Scientist: The target is the Spx/MgsR family RNA polymerase-binding regulatory protein from a Planctomycetota bacterium: MEMFGYRQCGTCRKAQQWLREHGHEIAMKPIRDTPPTVSQLRSMLEYLGGNRKRLINTSSKDYRESGLKDRLSDLSDDALMRELRSNGNLIKRPFLLCDGGGTTGFKEDEWRELLGPLPS

The starting binder is a nanobody, numbered sequentially along its chain: QVQLVESGGGLVQAGGSLRLSCTASGYTHSFNAMAWYRQAPGKERELVAAINNVGRTKYADSVKGRFTISRDNTKNTVSLQMDSLKPEDTAVYYCNALLVIVAIRLREEFWGQGTQVTVSS

Folding the sequences together gives this model.
């Protein structure tokens, strides 16, 4: 299980605390210095059901100033992944990968479903 | 198209051991959980063991301490080590995989064809 984020992000700290409370002690990978790989970004896009906007930090100044919003429909998935890797501020955080799944942003219901399902 | 293929079943004497294996194909990522179920003639299918994406396990009471589930996500494989086998363990054993994509609220289960385990006295 890997979580990418930013130490000054309140939501990322909240998510890390939530993981500790649910028995998962993991280090947060600094998303700007060690962004997810292209392979990890591709996997996350699949886990997001193809929703590219959930992969992107759309509230960021970098998103507005890069022109990515206007170019998004013209970019291939590979071109998008390379742009996200070149500037980790563009990647939605917290960014959580585990075996068999992943999600972006901290939504407690999603994180419970992701980390706990067992067949009944 | 996801396919689960079980192997390792067979005939064994009581007190013996078997190792079941199940490999998934047609999906390039790990599943959220994998499990073994079994069905004896005239009985309902029951959960034997499960393991999820964070390593949490669950066992039927009747197999605790005798069976061990494990997974190898690099090969998309789940295994069931069955020790101290009893005639009551005789059943068809089925592999199960659970896919969850939380962003679109997708929950899907896949099943193998089953492998026969027969434990003789």
């Amino acid at each position: 299980m890997e979580m990418f984020g930013y130490r000054q992000c309140g939501t990322c700290r909240k998510a890390q605390q939530w993981l500790r409370e649910h028995g998962h002690e993991i280090a947060m990978k600094p998303i700007r210095d060690t962004p997810p790989t292209v392979s990890q970004l591709r996997s996350m896009l699949e886990y997001l059901g193809g929703n590219r906007k959930r992969l992107i930090n759309t509230s960021s100044k970098d998103y507005r100033e890069s022109g990515l919003k206007d170019r998004l429909s013209d970019l291939s998935d590979d071109a998008l992944m390379r742009e996200l890797r070149s500037n980790g501020n563009l990647i939605k955080r917290p960014f959580l990968l585990c075996d068999g799944g992943g999600t972006t942003g901290f939504k407690e219901d999603e994180w419970r479903e992701l980390l706990g399902p067992l067949p009944s | 198209q996801v396919q689960l293929v079980e192997s390792g079943g067979g005939l064994v004497q009581a007190g013996g051991s078997l190792r079941l294996s199940c490999t998934a194909s047609g999906y390039t990522h790990s599943f959220n959980a994998m499990a073994w179920y079994r069905q004896a003639p005239g009985k309902e299918r029951e959960l034997v063991a499960a393991i999820n994406n964070v390593g949490r396990t669950k066992y039927a009471d009747s197999v605790k301490g005798r069976f061990t589930i494990s997974r190898d996500n690099t090969k998309n494989t789940v295994s069931l080590q069955m020790d101290s086998l009893k005639p009551e363990d005789t059943a068809v054993y089925y592999c199960n995989a659970l896919l969850v994509i939380v962003a679109i609220r997708l929950r899907e289960e896949f099943w193998g064809q089953g492998t026969q385990v027969t434990v003789s006295s």

Colleague: All structures and effects here are computed predictions, not experimental measurements.

Scientist: Is complex formation predicted to be favoured or disfavoured by T28Y/V100K in the binder?

Colleague: Neither; it is about unchanged, so the starting design remains the parent. In CDR3, V100 rests against target E113. Lysine keeps that contact and adds a salt bridge and a hydrogen bond to the E113 backbone. In CDR1, T28 grazes target E46, while tyrosine finds no lasting contact. Binder A35 and Y37 also leave target P119, so gains and losses may cancel.

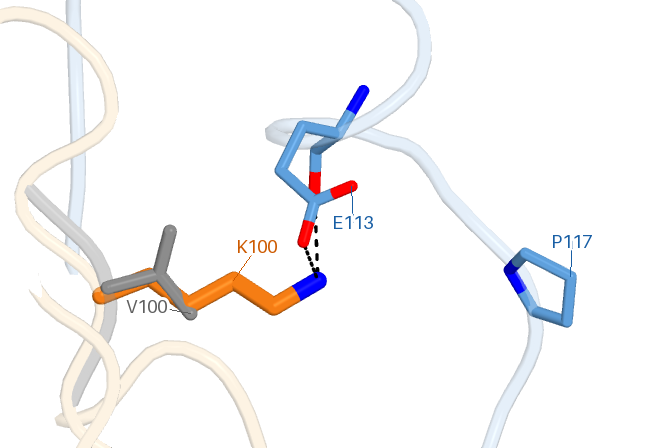
V100K near target E113 and P117, with the old side chain gray, the new one orange and target residues blue. These views use one predicted model apiece and draw its polar contacts as dashes; the text goes by what most predictions agree on, which may be fewer bonds.

Scientist: Does N32Y/K58Y disrupt the modelled association?

Colleague: Yes, it does, and the parent stays. In CDR1, N32 hydrogen-bonds to the backbone of target G100, while K58 in CDR2 only brushes target L118 to S120. The mutant has no reliable pose to inspect. A bulky ring may not fit where the small amide meets the backbone, but either mutation could be responsible.

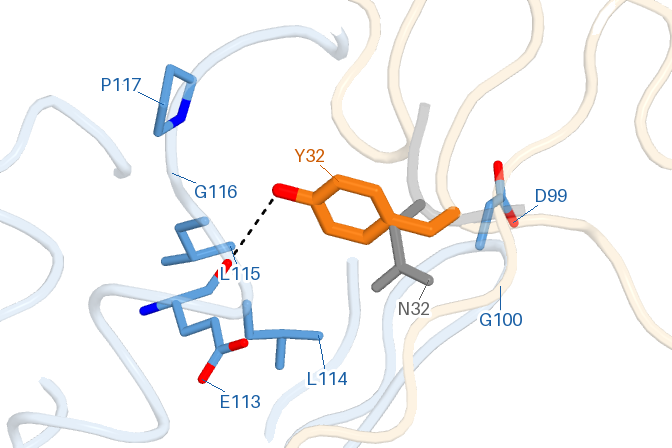
N32Y with target D99, G100 and E113 to P117.

Scientist: Could you check whether T28N/F31S gives the target a stronger predicted partner?

Colleague: No, a weaker one. These CDR1 residues only skim the target in the parent, T28 at E46 and F31 at D99 and G100, and the mutant cannot be placed with confidence. Such light contacts don't explain the loss, though the phenylalanine might support the loop's shape.

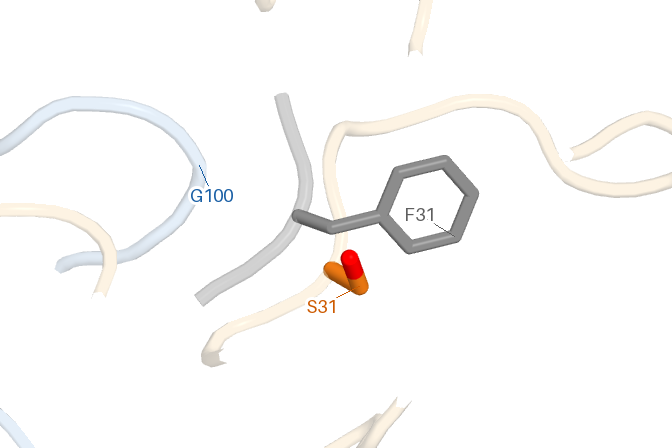
F31S beside target G100.

Scientist: Is Y27K/F31Y likely to harm binding?

Colleague: Yes, it is predicted to be harmful. Binder Y27, also in CDR1, has no persistent target contact, and F31 gains only a hydroxyl, yet the pose again becomes uncertain. Both replacements of F31 make it more polar, which may matter, but each comes with another mutation.

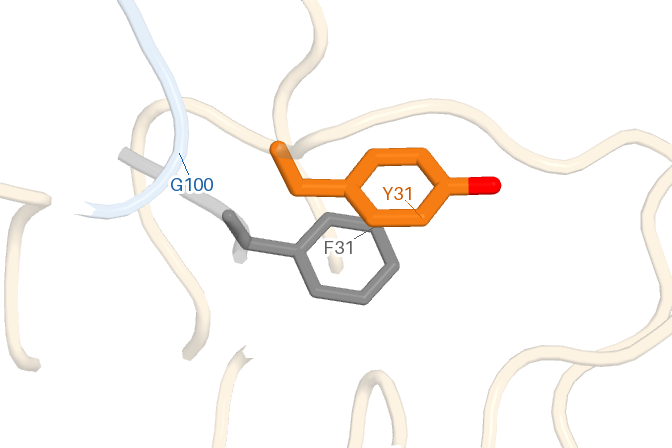
F31Y beside target G100.

Scientist: Do the predictions favour or disfavour complex formation with T28K/I101H?

Colleague: They favour it, and this mutant becomes the parent. Where T28 merely grazes target E46, the longer, positive lysine forms a salt bridge. In CDR3, histidine gives up the packing of I101 against target Y47. Meanwhile, binder N52 and N53 gain hydrogen bonds to the backbone of target G116. The charge pair is a plausible contributor, although it isn't tested alone.

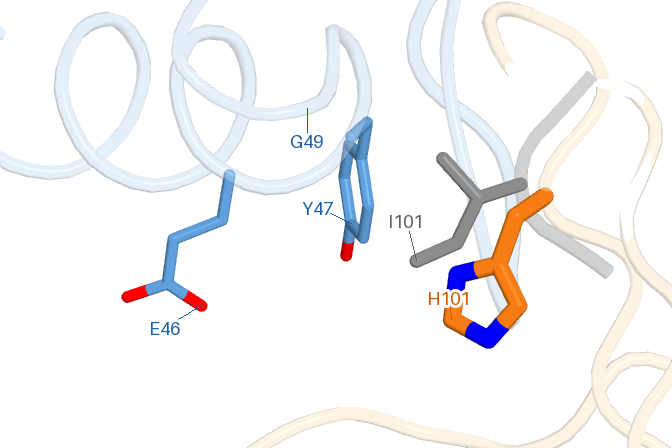
I101H near target E46, Y47 and G49.

Scientist: Is N52Y/I104V expected to disrupt association?

Colleague: Yes, severely. In CDR2, N52 hydrogen-bonds to the backbone of target G116 and nestles against G116 and L118, whereas I104 in CDR3 hardly reaches target G49. No trustworthy pose emerges for the mutant. I suspect the tyrosine, since a large ring cannot easily copy the close backbone contact of an amide.

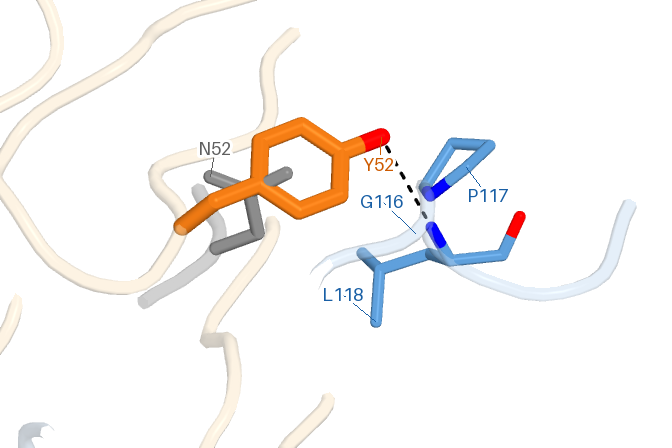
N52Y against target G116, P117 and L118.

Scientist: Does N53D/L98N make a stronger partner in the predictions?

Colleague: No, a far weaker one, with no dependable pose. Binder N53 in CDR2 lies against target D99 and hydrogen-bonds to the backbone at D99, L114 and G116. Aspartate lacks the amide's hydrogen donor and would bring negative charge beside D99. In CDR3, L98N makes the side chain covering target P117 polar. Either could be costly.

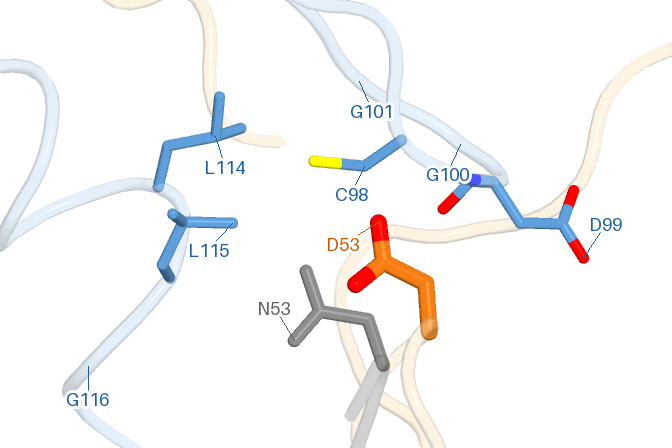
N53D among target C98 to G101 and L114 to G116.

Scientist: Would H29R/H101R be expected to harm binding?

Colleague: No, it is likely beneficial, and both arginines pass into the parent. In CDR1, H29 already meets target S43, E46 and Y47. Arginine packs along that patch, hydrogen-bonds to S43 and forms a salt bridge with E46, while binder K28 loses its own. In CDR3, H101 has no steady contact, but arginine reaches target Y47 and hydrogen-bonds to the backbone of target G100. Long side chains with charged tips seem to suit this acidic and aromatic surface.

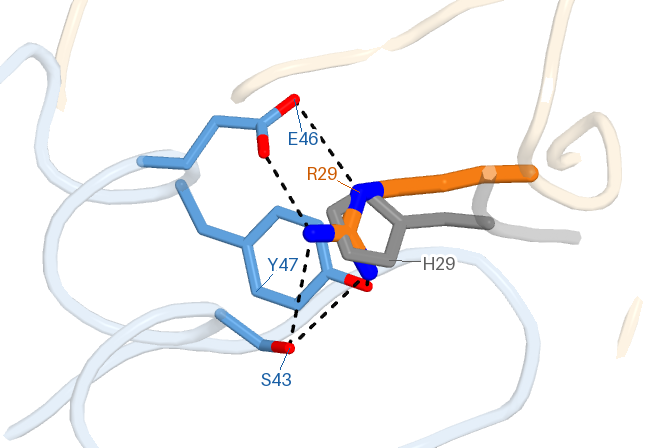
H29R alongside target S43, E46 and Y47.

Scientist: Is the modelled complex favoured or disfavoured by S30K/I104N?

Colleague: Strongly disfavoured. In the parent, S30 of CDR1 touches and hydrogen-bonds to target D99, and binder I104 now rests on target G49. The mutant's placement is unresolved. Lysine beside aspartate sounds attractive, but it may be too long for a site that fits serine. Making binder position 104 polar could also contribute.

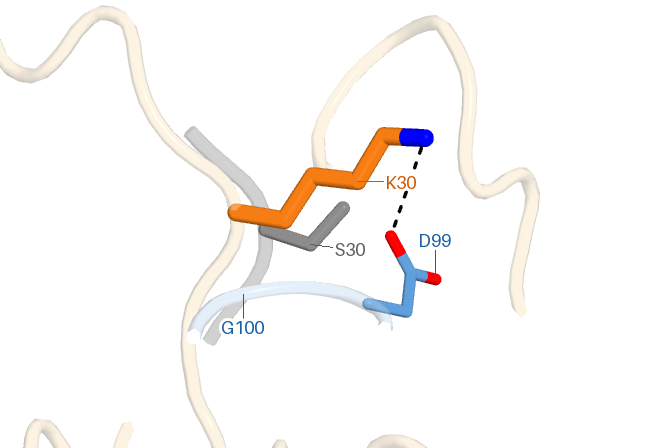
S30K near target D99 and G100.

Scientist: Does R29H/R101I disrupt the predicted association?

Colleague: Yes, association suffers. This restores the starting residues at both positions. Binder H29 still contacts target S43, E46 and Y47, but without the salt bridge or the hydrogen bond to S43. Binder I101 keeps the Y47 packing but cannot hydrogen-bond to target G100. Binder K28 regains its bridge to E46, apparently without compensating. That supports the arginines as a pair.

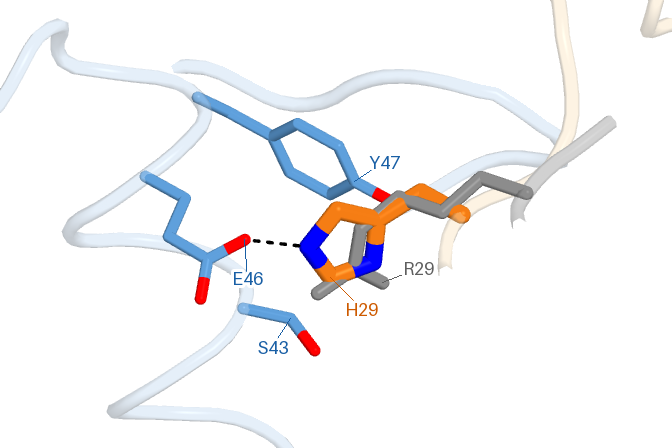
R29H alongside target S43, E46 and Y47.

Scientist: Would L98I/R101S give the target a stronger computed partner?

Colleague: No, a much weaker one. Isoleucine at binder position 98 packs against target P119 instead of P117. Serine at 101 loses arginine's contacts with target Y47 and G100, presumably because it is too short. Binder V102 and I104 also let go of target T103 and G49, respectively. A new salt bridge from binder R105 to target D109 doesn't rescue it.

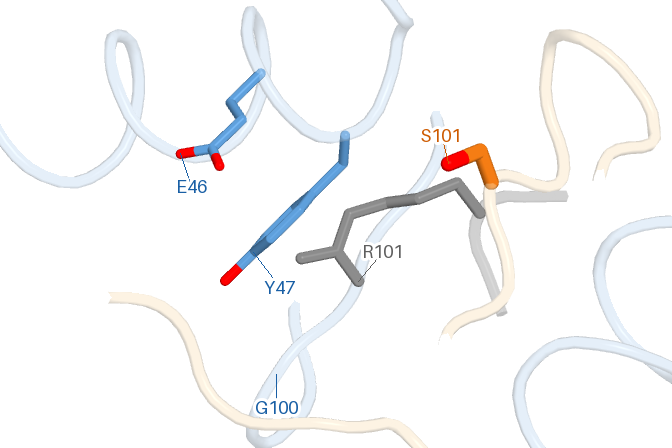
R101S near target E46, Y47 and G100.

Scientist: Is V54I/N96G likely to be harmful to binding?

Colleague: Yes, likely harmful. In CDR2, isoleucine touches target H24 and L115 just as valine does. Glycine at the base of CDR3 removes only a faint contact with target P119, and binder N53 loses its hydrogen bond to the backbone of target L114. The direct contacts explain little, though glycine might loosen the loop.

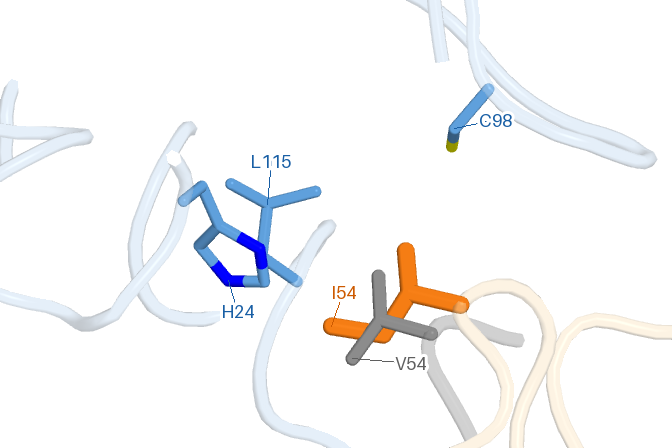
V54I with target H24, C98 and L115.

Scientist: Is complex formation predicted to be favoured or disfavoured by L98M/V100Y?

Colleague: Heavily disfavoured. Tyrosine extends valine's contact with target E113 to G116 and P117, even hydrogen-bonding to the P117 backbone. However, methionine loses leucine's packing on P117, binder R101 leaves target Y47 and G100, and binder S30 loses its hydrogen bond to target D99. A local gain may be unsettling the wider interface. Every mutant replacing L98 fares much worse, though none changes it alone.

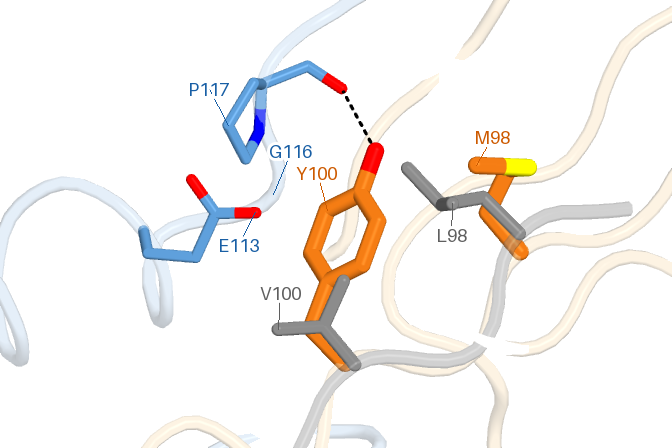
V100Y and L98M near target E113, G116 and P117.

Scientist: Does A33P/L99I disrupt association in the model?

Colleague: No, it promotes association, and this is the new parent. In CDR1, proline, like alanine, only skims the target's tail around P117 to P119. Neither leucine nor isoleucine at CDR3 position 99 holds a target contact. Elsewhere, binder N32 gains a hydrogen bond to the backbone of target L114, and framework L47 settles against target P119, though binder R101 loses its bond to target G100. The benefit may be indirect, since proline and beta-branched isoleucine both restrict loop shape.

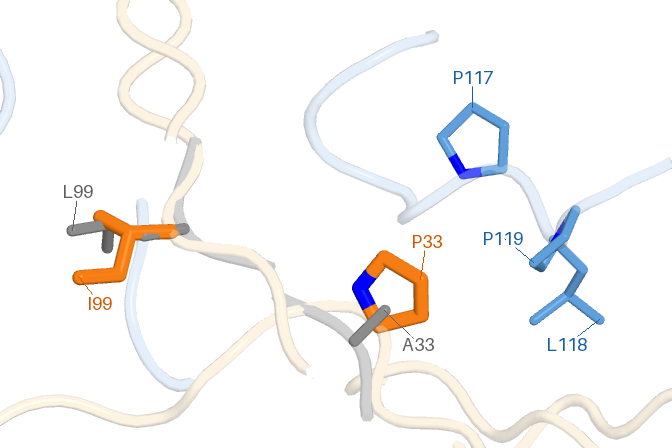
A33P and L99I near target P117, L118 and P119.

Scientist: Is the target predicted to get a stronger partner from R29H/V54I?

Colleague: No, a weaker one. Histidine still packs against target S43 and Y47, but trades arginine's salt bridge with E46 for a hydrogen bond. Isoleucine keeps valine's contact with target H24, while binder N32, N52 and R56 lose hydrogen bonds to the target backbone. Each mutation also appears in an earlier weaker mutant, so blame can't be assigned.

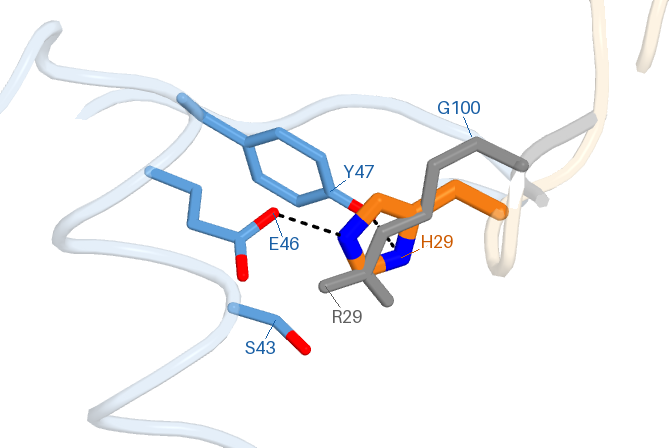
R29H with target S43, E46, Y47 and G100.

Scientist: Is N52F/T57I expected to harm binding?

Colleague: Yes, greatly. Binder N52 hydrogen-bonds to the backbone of target L115 and G116, which a phenylalanine side chain cannot do. The ring lies on G116 and P117 instead of reaching L118. In the same loop, T57I loses a marginal contact with target L118, and binder L47 and A50 come off P119. As with tyrosine, packing seems a poor substitute for the amide.

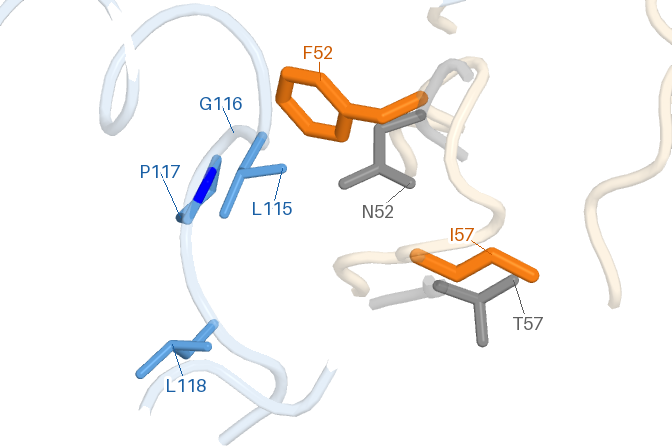
N52F and T57I along target L115 to L118.

Scientist: Do the predictions favour or disfavour the complex with R56K/V102I?

Colleague: They disfavour it strongly. In CDR2, R56 packs against target H24 and hydrogen-bonds to the H22 backbone, whereas lysine turns to L118. In CDR3, isoleucine keeps valine's contacts with target E110, E113 and L114 but loses T103. Binder R101 also loses the salt bridge to target E46 that it has in this parent. Even conservative changes in shape appear to matter here.

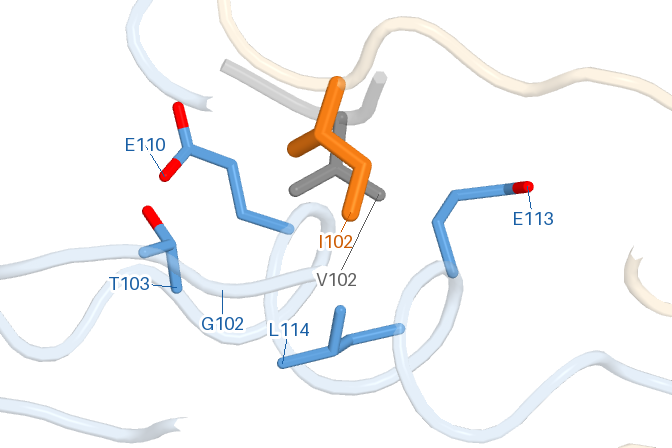
V102I among target G102, T103, E110, E113 and L114.

Scientist: Does N52H/N53S disrupt the computed association?

Colleague: Yes, it does. Histidine hydrogen-bonds to the backbone of target L114 and touches L115, but gives up asparagine's hold on G116 and L118. The shorter serine scarcely reaches target D99, losing the backbone hydrogen bond of N53. Binder R56 also leaves target H22 and H24. Being polar is apparently not enough, and the amides' geometry probably matters.

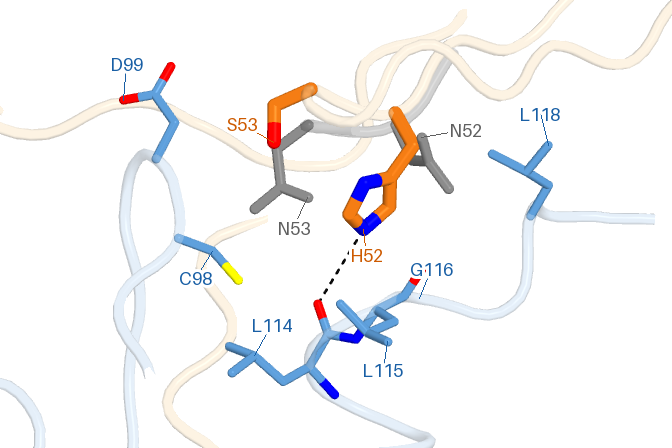
N52H and N53S near target D99, L114 to G116 and L118.

Scientist: Which design is best overall?

Colleague: The one carrying T28K/H29R/A33P/L99I/I101R, which is predicted to bind far better than the start and has a confidently modelled interface: QVQLVESGGGLVQAGGSLRLSCTASGYKRSFNPMAWYRQAPGKERELVAAINNVGRTKYADSVKGRFTISRDNTKNTVSLQMDSLKPEDTAVYYCNALIVRVAIRLREEFWGQGTQVTVSS

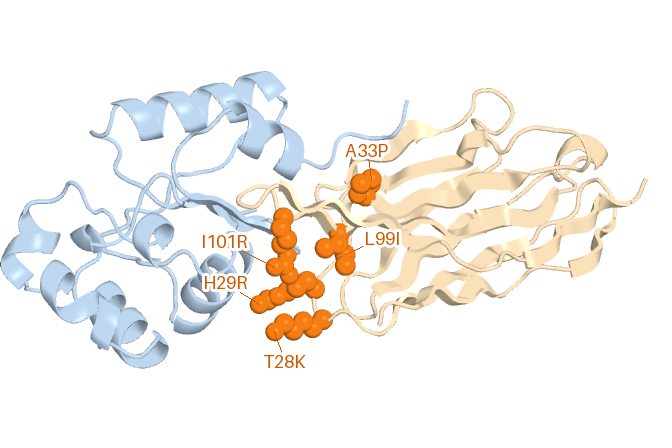
The final complex, with the target pale blue, the binder pale orange and side chains that differ from the start as orange spheres.

Scientist: What does this target want from a binder?

Colleague: The predictions favour long, positive side chains at binder positions 28, 29 and 101, facing the target helix bearing S43, E46 and Y47. They favour small polar residues, binder S30, N32, N52, N53 and N73, to hydrogen-bond with target D99 and the backbone from L114 to G116. Binder R56 suits target H22 and H24. Compact hydrophobic residues complete the interface: binder V102 against target T103 and the E110 to L114 helix, V54 against H24, and L47 and A50 against P119. Binder P33 and I99 may help through loop shape.

In the binder, the predictions argue against rings at 32 and 52, a negative charge at 53, lysine at 30, and replacing F31 or L98. Because the mutations come in pairs, these single-position lessons remain inferences.